Designing an antibody against a Pseudomonas Knr4/Smi1-like protein

The target is a Knr4/Smi1-like domain-containing protein from Pseudomonas, possibly just one domain of it.

Target sequence: MDRYEDLQPDKASGLLAKLETANAQVLAALTADHSQVPADYVAFMKELGWGEVGEAAYMLYEGLLTPDQVYDEDDELPLDGILLFGDDMQGYCSGFDTNNGWVVVDIDPVSREAHQVADSFSEYIREMLNDL

The binder is an antibody Fv with this starting sequence: VH: EVKLHQSGAELVNPGASVKISCKAPGYKFIHFFMEWVKQRPGHGLEWIGEILFYNGSTNYNEKFKDKATFTADTSSNTAYMQLSSLTSDDSAVYYCAKNAIIYWGQGTTVTVSS VL: DIELTQSPSSMYASLGERVTITCKASQDIKNYLNWFQQKPGKSPKTLIYHADRLMDGVPSRFSGSGSGQDYSLIISSLEFEDMGIYYCLQHRNRRYTFGGGTKLELK

Modelled complex:
């Protein structure tokens, strides 16, 4: 059963209306590249998708990005093991800490330090949507 | 370190247009807004609006919607603000800013002569 | 629009004095608030972001506190170099608004 059935109204006409469900190649790459990737994140990509949340309120990436794909700094201080799934377009990126059970972290826009903000993607995304 | 570099001071005639640039070097990722802020002596700080680099989307303060036009060039990491139909009320220092206005440019002074 | 009311609009203070500047929002802004200092002829300088986080290089005598609608900038022991105008900004939504400013002058 769909993990995010309660969010389908938002997909139809609300905050998630601009999202595009991930295709089979993206879903396969997520699990193939990251054997421990959280099932609730993969389910979100499959059921609801990626892209712009609301009116440029948040951007969900098509898959996971490494810090060197996002940040232009030569020394990627304290981001070892971080995989990013989105940002608020204000300098706050979010992702998974793969070295700490894939908990959800926010990346401080000044210090670049990762801080746990949720135990799971499902918890994080629902809290973020409710806070918009 | 984030350093925003703005174009130099402008002295312009009433009714003319002026275009201010703001360069944000050192970024691989274009998923951010450039913010624009106006300051006149005695009038504090006013947010003019913003442009999203990756797709050019704009969001204007209603007060400035007919005054300012934003564009961006992702290949050079440069944002532009054009001010049109200039009057003495447009004489001000204009700033660009980034990351929800954490990082500020040095400012561009626009003086509308009469 | 979310309105920010700064208090006081201006003040005089003595060296070594504890200074408190407040910023009250018209609704809950969930710590999406920055504090800036501006000296004559200069661009604003961010002191504090996210209500209570100090920018690198900002002296530890500066601090931010508050939550919800009520926020404060505190200078624990005023120094001569702290004279200037202080502003708050909210970025809770994409219609950014500034406080009216607080001019801090030496008594």
């Amino acid at each position: 059963m769909d993990r995010y059935e309660d969010l389908q109204p938002d997909k139809a006409s609300g905050l998630l209306a601009k999202l595009e469900t991930a295709n089979a190649q993206v879903l396969a790459a997520l699990t193939a590249d990251h054997s421990q990737v959280p099932a609730d994140y993969v389910a979100f990509m499959k059921e609801l998708g990626w892209g712009e949340v609301g009116e440029a309120a948040y951007m969900l990436y098509e898959g996971l990005l490494t810090p060197d794909q996002v940040y232009d700094e030569d020394d990627e201080l304290p981001l070892d093991g971080i995989l990013l799934f989105g940002d608020d377009m204000q300098g706050y990126c979010s992702g998974f800490d793969t070295n700490n059970g894939w908990v959800v972290v926010d990346i401080d826009p000044v210090s670049r330090e990762a801080h746990q903000v949720a135990d799971s993607f499902s918890e994080y995304i629902r809290e973020m949507l409710n806070d918009l | 370190e984030v350093k925003l570099h703005q174009s130099g001071a402008e002295l312009v005639n009433p009714g003319a247009s002026v275009k201010i640039s703001c360069k944000a070097p050192g970024y691989k990722f274009i998923h951010f807004f450039m913010e624009w802020v106006k300051q006149r002596p005695g009038h504090g700080l006013e947010w003019i609006g913003e442009i999203l680099f990756y797709n050019g989307s704009t969001n204007y303060n209603e007060k400035f919607k007919d005054k300012a036009t934003f564009t961006a060039d992702t290949s050079s990491n440069t944002a532009y603000m054009q001010l049109s139909s200039l009057t003495s009320d447009d004489s001000a220092v204009y700033y660009c800013a980034k990351n929800a206005i954490i990082y500020w440019g040095q400012g561009t002074t626009v003086t509308v002569s009469s | 629009d979310i309105e920010l009311t700064q208090s006081p609009s201006s003040m005089y203070a003595s060296l070594g004095e504890r200074v408190t500047i407040t910023c009250k929002a018209s609704q809950d802004i969930k710590n999406y608030l920055n504090w800036f200092q501006q000296k004559p002829g200069k661009s604003p300088k961010t002191l504090i972001y996210h209500a209570d986080r100090l920018m690198d290089g900002v002296p530890s005598r500066f601090s931010g506190s508050g939550s919800g609608q009520d926020y404060s900038l505190i200078i624990s022991s005023l120094e001569f170099e702290d004279m200037g105008i202080y502003y708050c900004l909210q970025h809770r939504n994409r219609r950014y608004t500034f406080g009216g400013g607080t001019k801090l002058e030496l008594k």

The site consists largely of loops, mixing acidic residues such as D87, D108 and D131 with polar Q90 and greasy or aromatic ones such as Y61, M89, Y92 and V110. Binder residues are marked VH or VL and numbered sequentially along each chain; unmarked residues are the target's. All structures and outcomes here come from computation, not experiment.

1. Q: In predicted binding, is VH F29P with VL Y49W an improvement or a regression over the starting design?
A: A large regression. Originally, VH F29 rests against Y61 and L65, while the framework residue VL Y49 hydrogen-bonds to D108 and lies against P109 and V110. Proline constrains the backbone and tryptophan lacks tyrosine's hydroxyl, but the variant cannot be placed reliably on the target, so neither edit can be singled out.

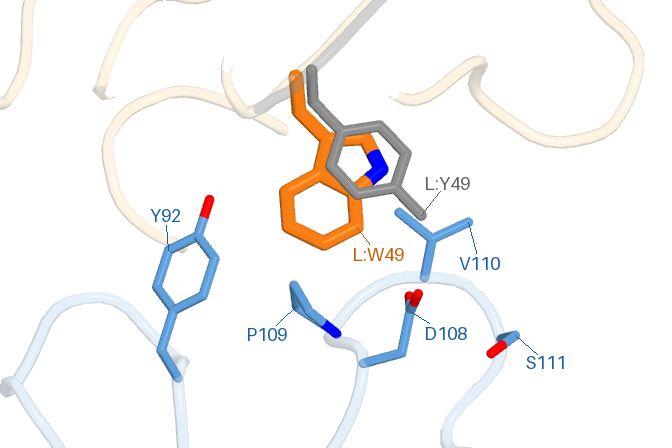
VL Y49W beside D108, P109 and V110, with the old side chain gray, the new one orange and target residues blue. The close-ups each come from a single predicted structure, whose polar contacts are dashed; some don't hold up in repeat predictions, and the text doesn't count them.

2. Q: Consider VH Y27R/F33L/I102S with VL Y96F. Does it raise, lower or preserve predicted binding?
A: It preserves it. VH L33 keeps the backbone-to-backbone hydrogen bond with M89, and VH R27 forms a backbone hydrogen bond to D72. VL F96, lacking a hydroxyl, loses its bond to Q90, and VH S102 gives up a faint contact with P109 and V110. Gains and losses may cancel; the starting design stays.

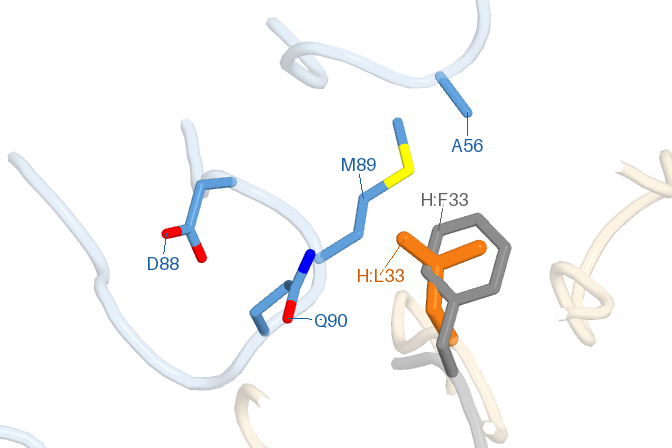
VH F33L near A56, M89 and Q90.

3. Q: Is VH F33P/Y54P/Y103F with VL H50D likely to make the binder stickier?
A: No, predicted binding is about unchanged. VH P33 still touches M89, but proline has no amide hydrogen and the backbone bond disappears. VH P54 leaves M59. In possible compensation, VL D50 hydrogen-bonds to Y92 and VH F103 settles against V110. The edits are not kept.

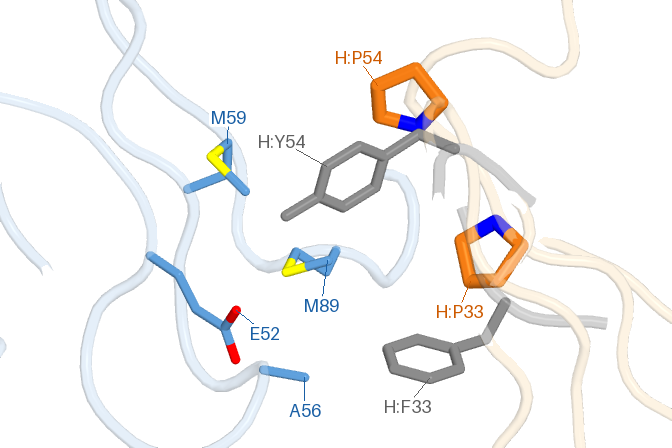
VH F33P/Y54P near E52, A56, M59 and M89.

4. Q: Is VH I102V with VL R94N a predicted improvement or regression?
A: A regression. VL R94 lies against Q90, whereas the shorter asparagine only grazes it, and VH N99 also loses contact with Q90. VH V102, like the isoleucine before it, only brushes V110. Looser packing around Q90 is a plausible cause, though the edits are not tested separately.

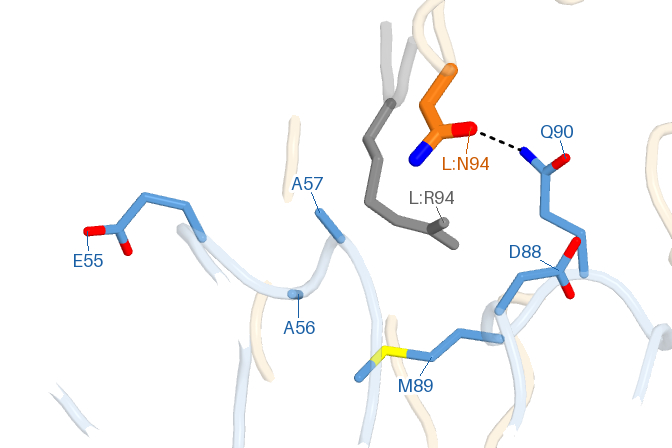
VL R94N near A56, A57 and Q90.

5. Q: Consider VH F29N/N99D. What happens to predicted binding?
A: It holds about level. VH N29 trades the ring's contacts with Y61 and L65 for V70, and VH D99 shifts from Q90 to G91. VL R94 gains a hydrogen bond to the M89 backbone, while VH H31 loses its bond to D87. A ring at VH 29 appears dispensable, but the starting design remains the best so far.

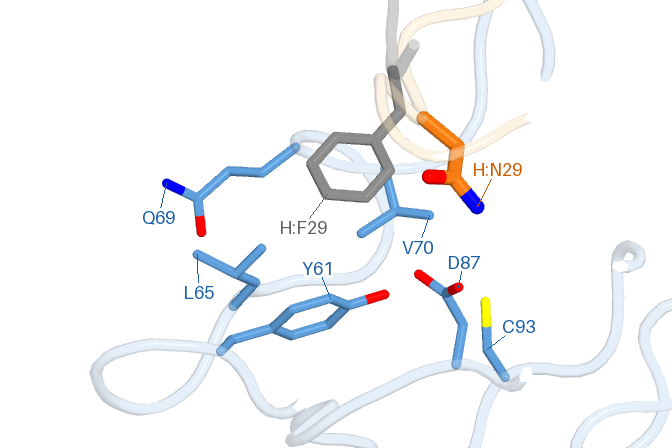
VH F29N near Y61, L65 and V70.

6. Q: Is VL K30W/Y96T likely to make the binder stickier?
A: No, likely less sticky. Neutral tryptophan cannot replace the salt bridge from VL K30 to D131, and VL R92 also loses its hydrogen bond to the D131 backbone. VL T96 no longer reaches Q90. Variant 2 tolerates losing that Q90 bond, which hints that the weakened hold on D131 contributes.

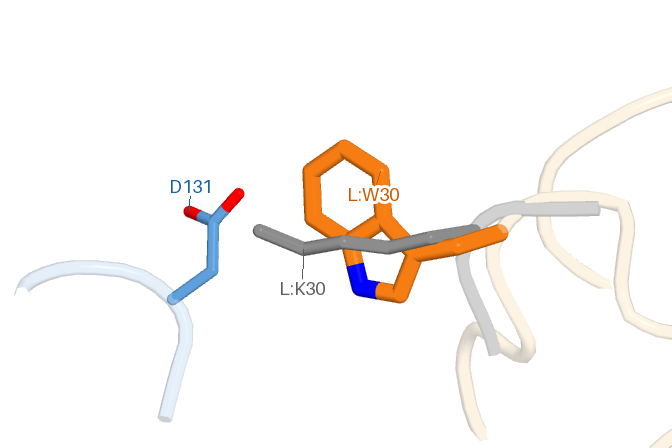
VL K30W beside D131.

7. Q: In predicted binding, does VH A100P with VL Y32T improve on the best design so far or regress?
A: It regresses. VH A100 fits against Q90, but proline only skims Q90 and Y92, and VL Y96 loses its Q90 bond. The small VL T32 drops tyrosine's slight contact with D131. New hydrogen bonds to the backbones of M89 and E55 apparently do not compensate.

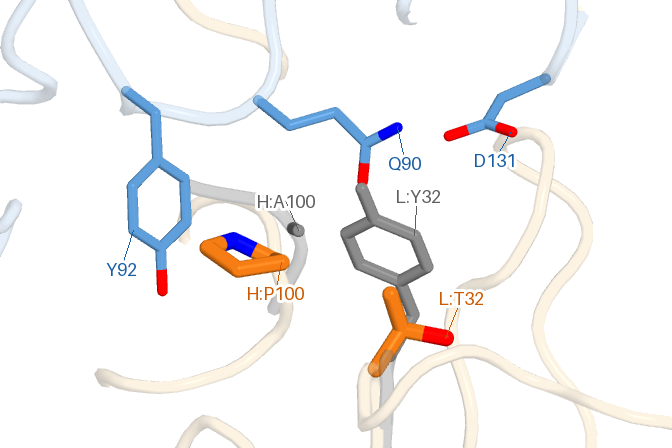
VH A100P and VL Y32T near Q90, Y92 and D131.

8. Q: Consider VH G26R/F32I with VL Y49I/R94Y. Does it raise, lower or preserve predicted binding?
A: It lowers it sharply, leaving no trustworthy binding arrangement. VH G26 and VH F32 start at the fringe of the interface, whereas VL R94 contacts Q90, and VL Y49 gives D108 a hydrogen bond that isoleucine cannot. As in variant 1, a large drop accompanies replacement of VL Y49, which is suggestive without isolating it.

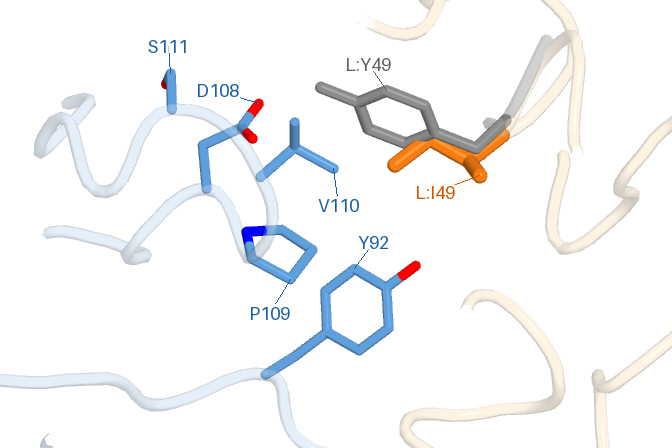
VL Y49I near D108, P109 and V110.

9. Q: Is VL Y32W likely to make the binder stickier?
A: Yes, likely stickier. The tyrosine in this first light-chain loop hardly reaches D131, while tryptophan packs against Y92. Its broader ring probably buries more of that aromatic surface. Elsewhere, VL R94 gains a hydrogen bond to the A56 backbone and VH H31 loses its bond to D87. This becomes the best design so far, and VL Y32W is carried forward.

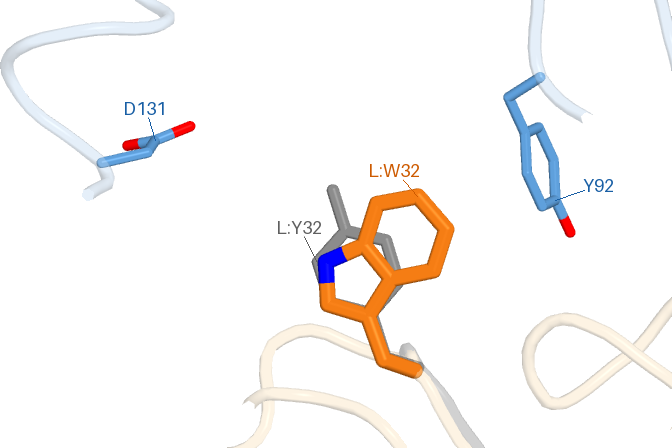
VL Y32W near Y92 and D131.

10. Q: Is VH K28I with VL Y96Q a predicted improvement or regression?
A: Neither; it performs on par and is not kept. VH K28 hydrogen-bonds to the D68 backbone and lies against D72, while isoleucine only brushes that stretch. VL Q96 loses tyrosine's bond to Q90. The contacts do not explain why these losses cost so little.

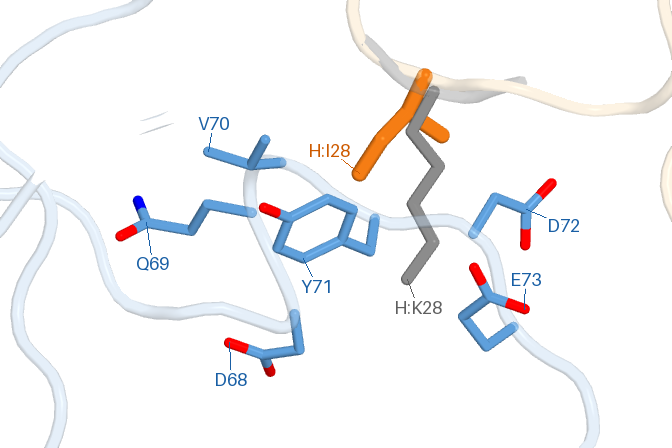
VH K28I near D68, Q69, V70 and D72.

11. Q: Consider VH Y27Q/F33P with VL H91F/Y96W. Which way does predicted binding move?
A: Steeply down. VH Q27 leaves D72, VH P33 loses A56 and the backbone bond with M89, and VL W96 presses against Q90 without hydrogen-bonding. VL 91 has no lasting contact before or after. Variant 3 tolerates the same proline, so the combination, or crowding by tryptophan near Q90, may be responsible.

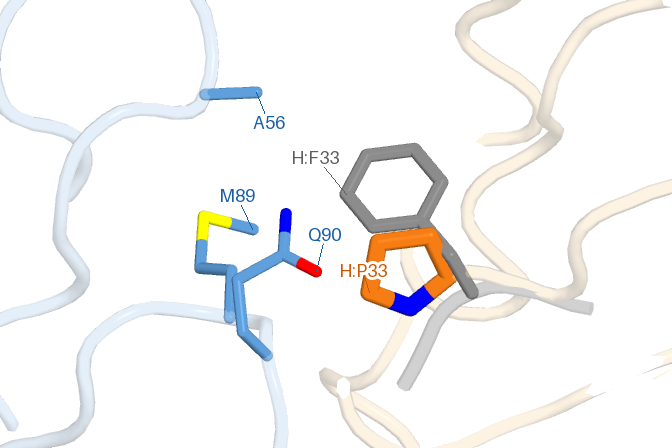
VH F33P near A56, M89 and Q90.

12. Q: Is VH F32Y likely to make the binder stickier?
A: No, likely unchanged. Both rings only graze M89, and the added hydroxyl finds no partner on the target. The edit is not kept here.

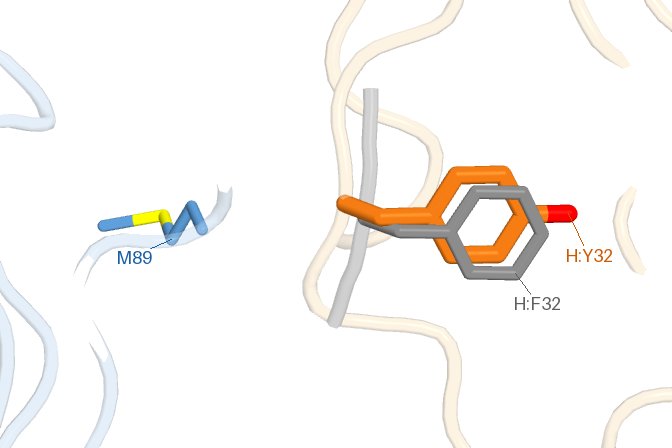
VH F32Y beside M89.

13. Q: In predicted binding, is VH F33H an improvement or a regression?
A: Neither. Histidine gives up phenylalanine's contact with A56 but still lies against M89 and hydrogen-bonds to its backbone. The position evidently accepts a more polar side chain, though the best design so far stays as it is.

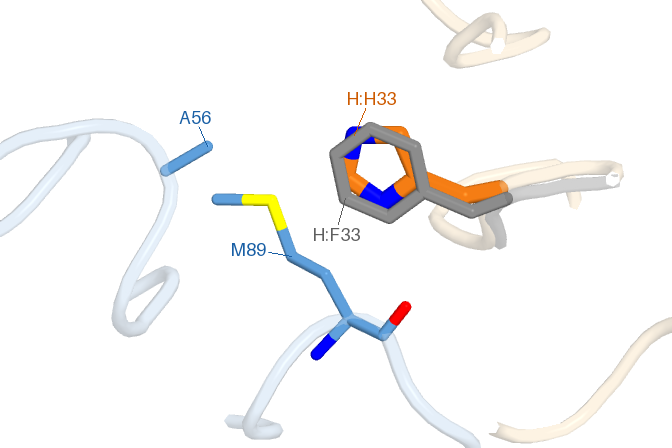
VH F33H near A56 and M89.

14. Q: Consider VH Y27A/F29L. Does it raise, lower or preserve predicted binding?
A: It raises it. VH A27 retains just a trace of tyrosine's contact with D72, and VH L29 makes no lasting contact where phenylalanine meets Y61, L65 and V70. VH H31 gains M89, but VH F33 loses its backbone bond there. These contacts do not account for the gain; perhaps smaller side chains let the first heavy-chain loop settle better. Both edits are carried forward.

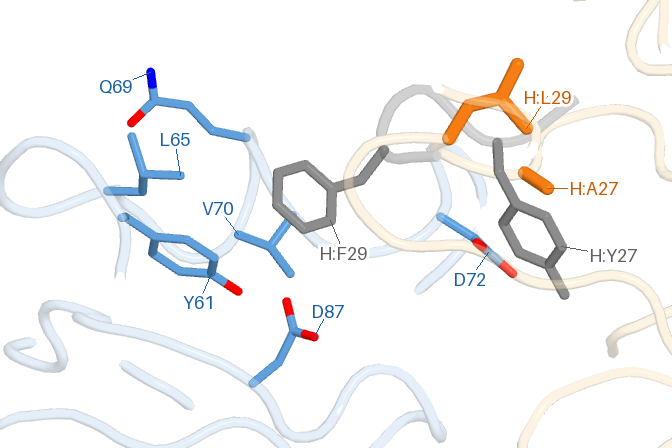
VH Y27A/F29L near Y61, L65, V70 and D72.

15. Q: Is VH I30K/F32Y/F33K/I101M likely to make the binder stickier?
A: Yes, likely stickier. VH K33 keeps phenylalanine's packing on A56 and M89, adds Q90, hydrogen-bonds to the A56 backbone and restores the backbone bond with M89. Lysine's greasy stem and polar tip seem suited to this spot, and added positive charge may suit the acidic target. VH K30 and VH M101 make no lasting contact, VH Y32 skims M89, and nearby VH I102 now packs against V110. No edit can claim the gain alone, and all four are carried forward.

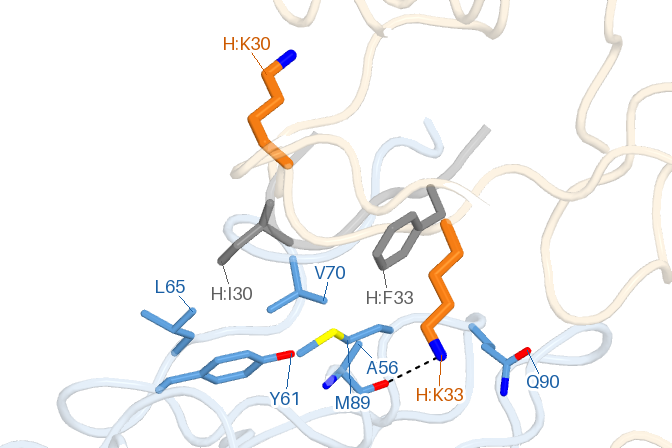
VH I30K/F33K near A56, Y61, V70, M89 and Q90.

16. Q: Is VH L29A/K33R/N55I with VL R94Q a predicted improvement or regression?
A: A regression. VH L29, which by now rests on Y61 and V70, gives up that packing as alanine. VL Q94 loses arginine's hydrogen bond to the E55 backbone, and VH H31 lets go of D87. VH R33 adds a bond to the D88 backbone and VH I55 meets M59 and M89, but the losses seem to outweigh them.

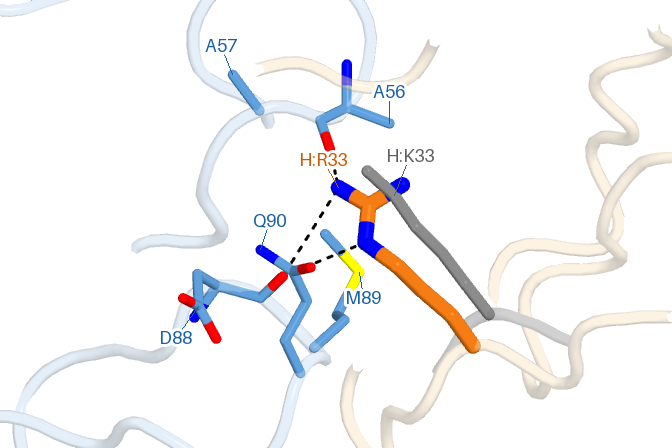
VH K33R near A56, D88, M89 and Q90.

17. Q: Consider VH I102S. Does it raise, lower or preserve predicted binding?
A: It lowers it. Isoleucine in the third heavy-chain loop packs against V110, and small, polar serine loses this hydrophobic contact. The same edit may pass unnoticed in variant 2 because the contact there is marginal, or because other edits offset it.

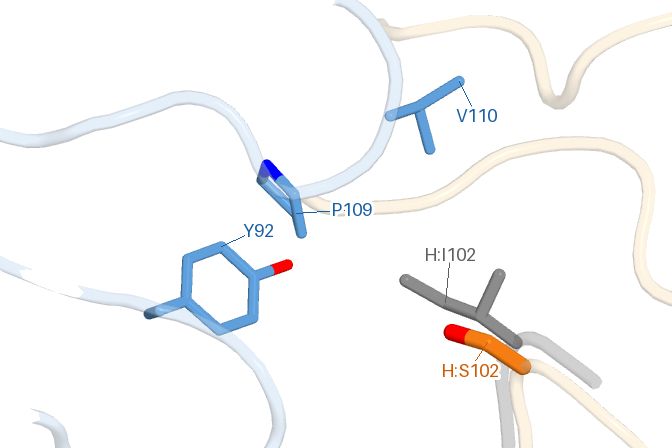
VH I102S near Y92, P109 and V110.

The best design overall is variant 15, combining VH Y27A/F29L/I30K/F32Y/F33K/I101M with VL Y32W. It is predicted to bind far better than the start, with a confidently modelled interface.

Final sequence: VH: EVKLHQSGAELVNPGASVKISCKAPGAKLKHYKMEWVKQRPGHGLEWIGEILFYNGSTNYNEKFKDKATFTADTSSNTAYMQLSSLTSDDSAVYYCAKNAMIYWGQGTTVTVSS VL: DIELTQSPSSMYASLGERVTITCKASQDIKNWLNWFQQKPGKSPKTLIYHADRLMDGVPSRFSGSGSGQDYSLIISSLEFEDMGIYYCLQHRNRRYTFGGGTKLELK

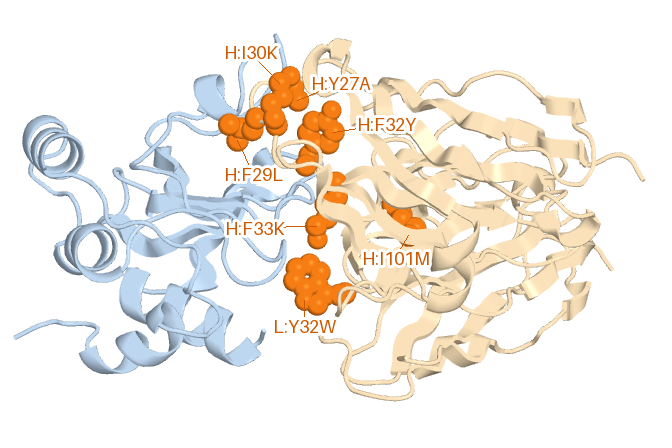
The whole final complex, with the target pale blue, the binder pale orange and side chains that differ from the start as orange spheres.

What does this target want from a binder? The predictions favor hydrophobic packing at two positions tested by single edits: tryptophan at VL 32 against Y92, and isoleucine at VH 102 against V110. Around A56, M89 and Q90 they favor a side chain at VH 33 that both packs and hydrogen-bonds, with lysine in the best design and VH N99, VH A100 and VL Y96 alongside Q90. VH H31 bonds to D87, and leucine suffices at VH 29 beside Y61 and V70.

The modelled interface also meets acidic residues with positive charges and hydrogen-bond donors: VL K30 and VL R92 at D131, VL Y49 and VL R53 at D108, and VL R94 at the E55 backbone.

The predictions argue against serine at VH 102 once the V110 contact has formed. Less certainly, since these edits come in groups, they discourage replacing VL Y49, VL R94 or VL K30, shrinking VL 32, and placing proline at VH 29 or VH 100 or tryptophan at VL 96.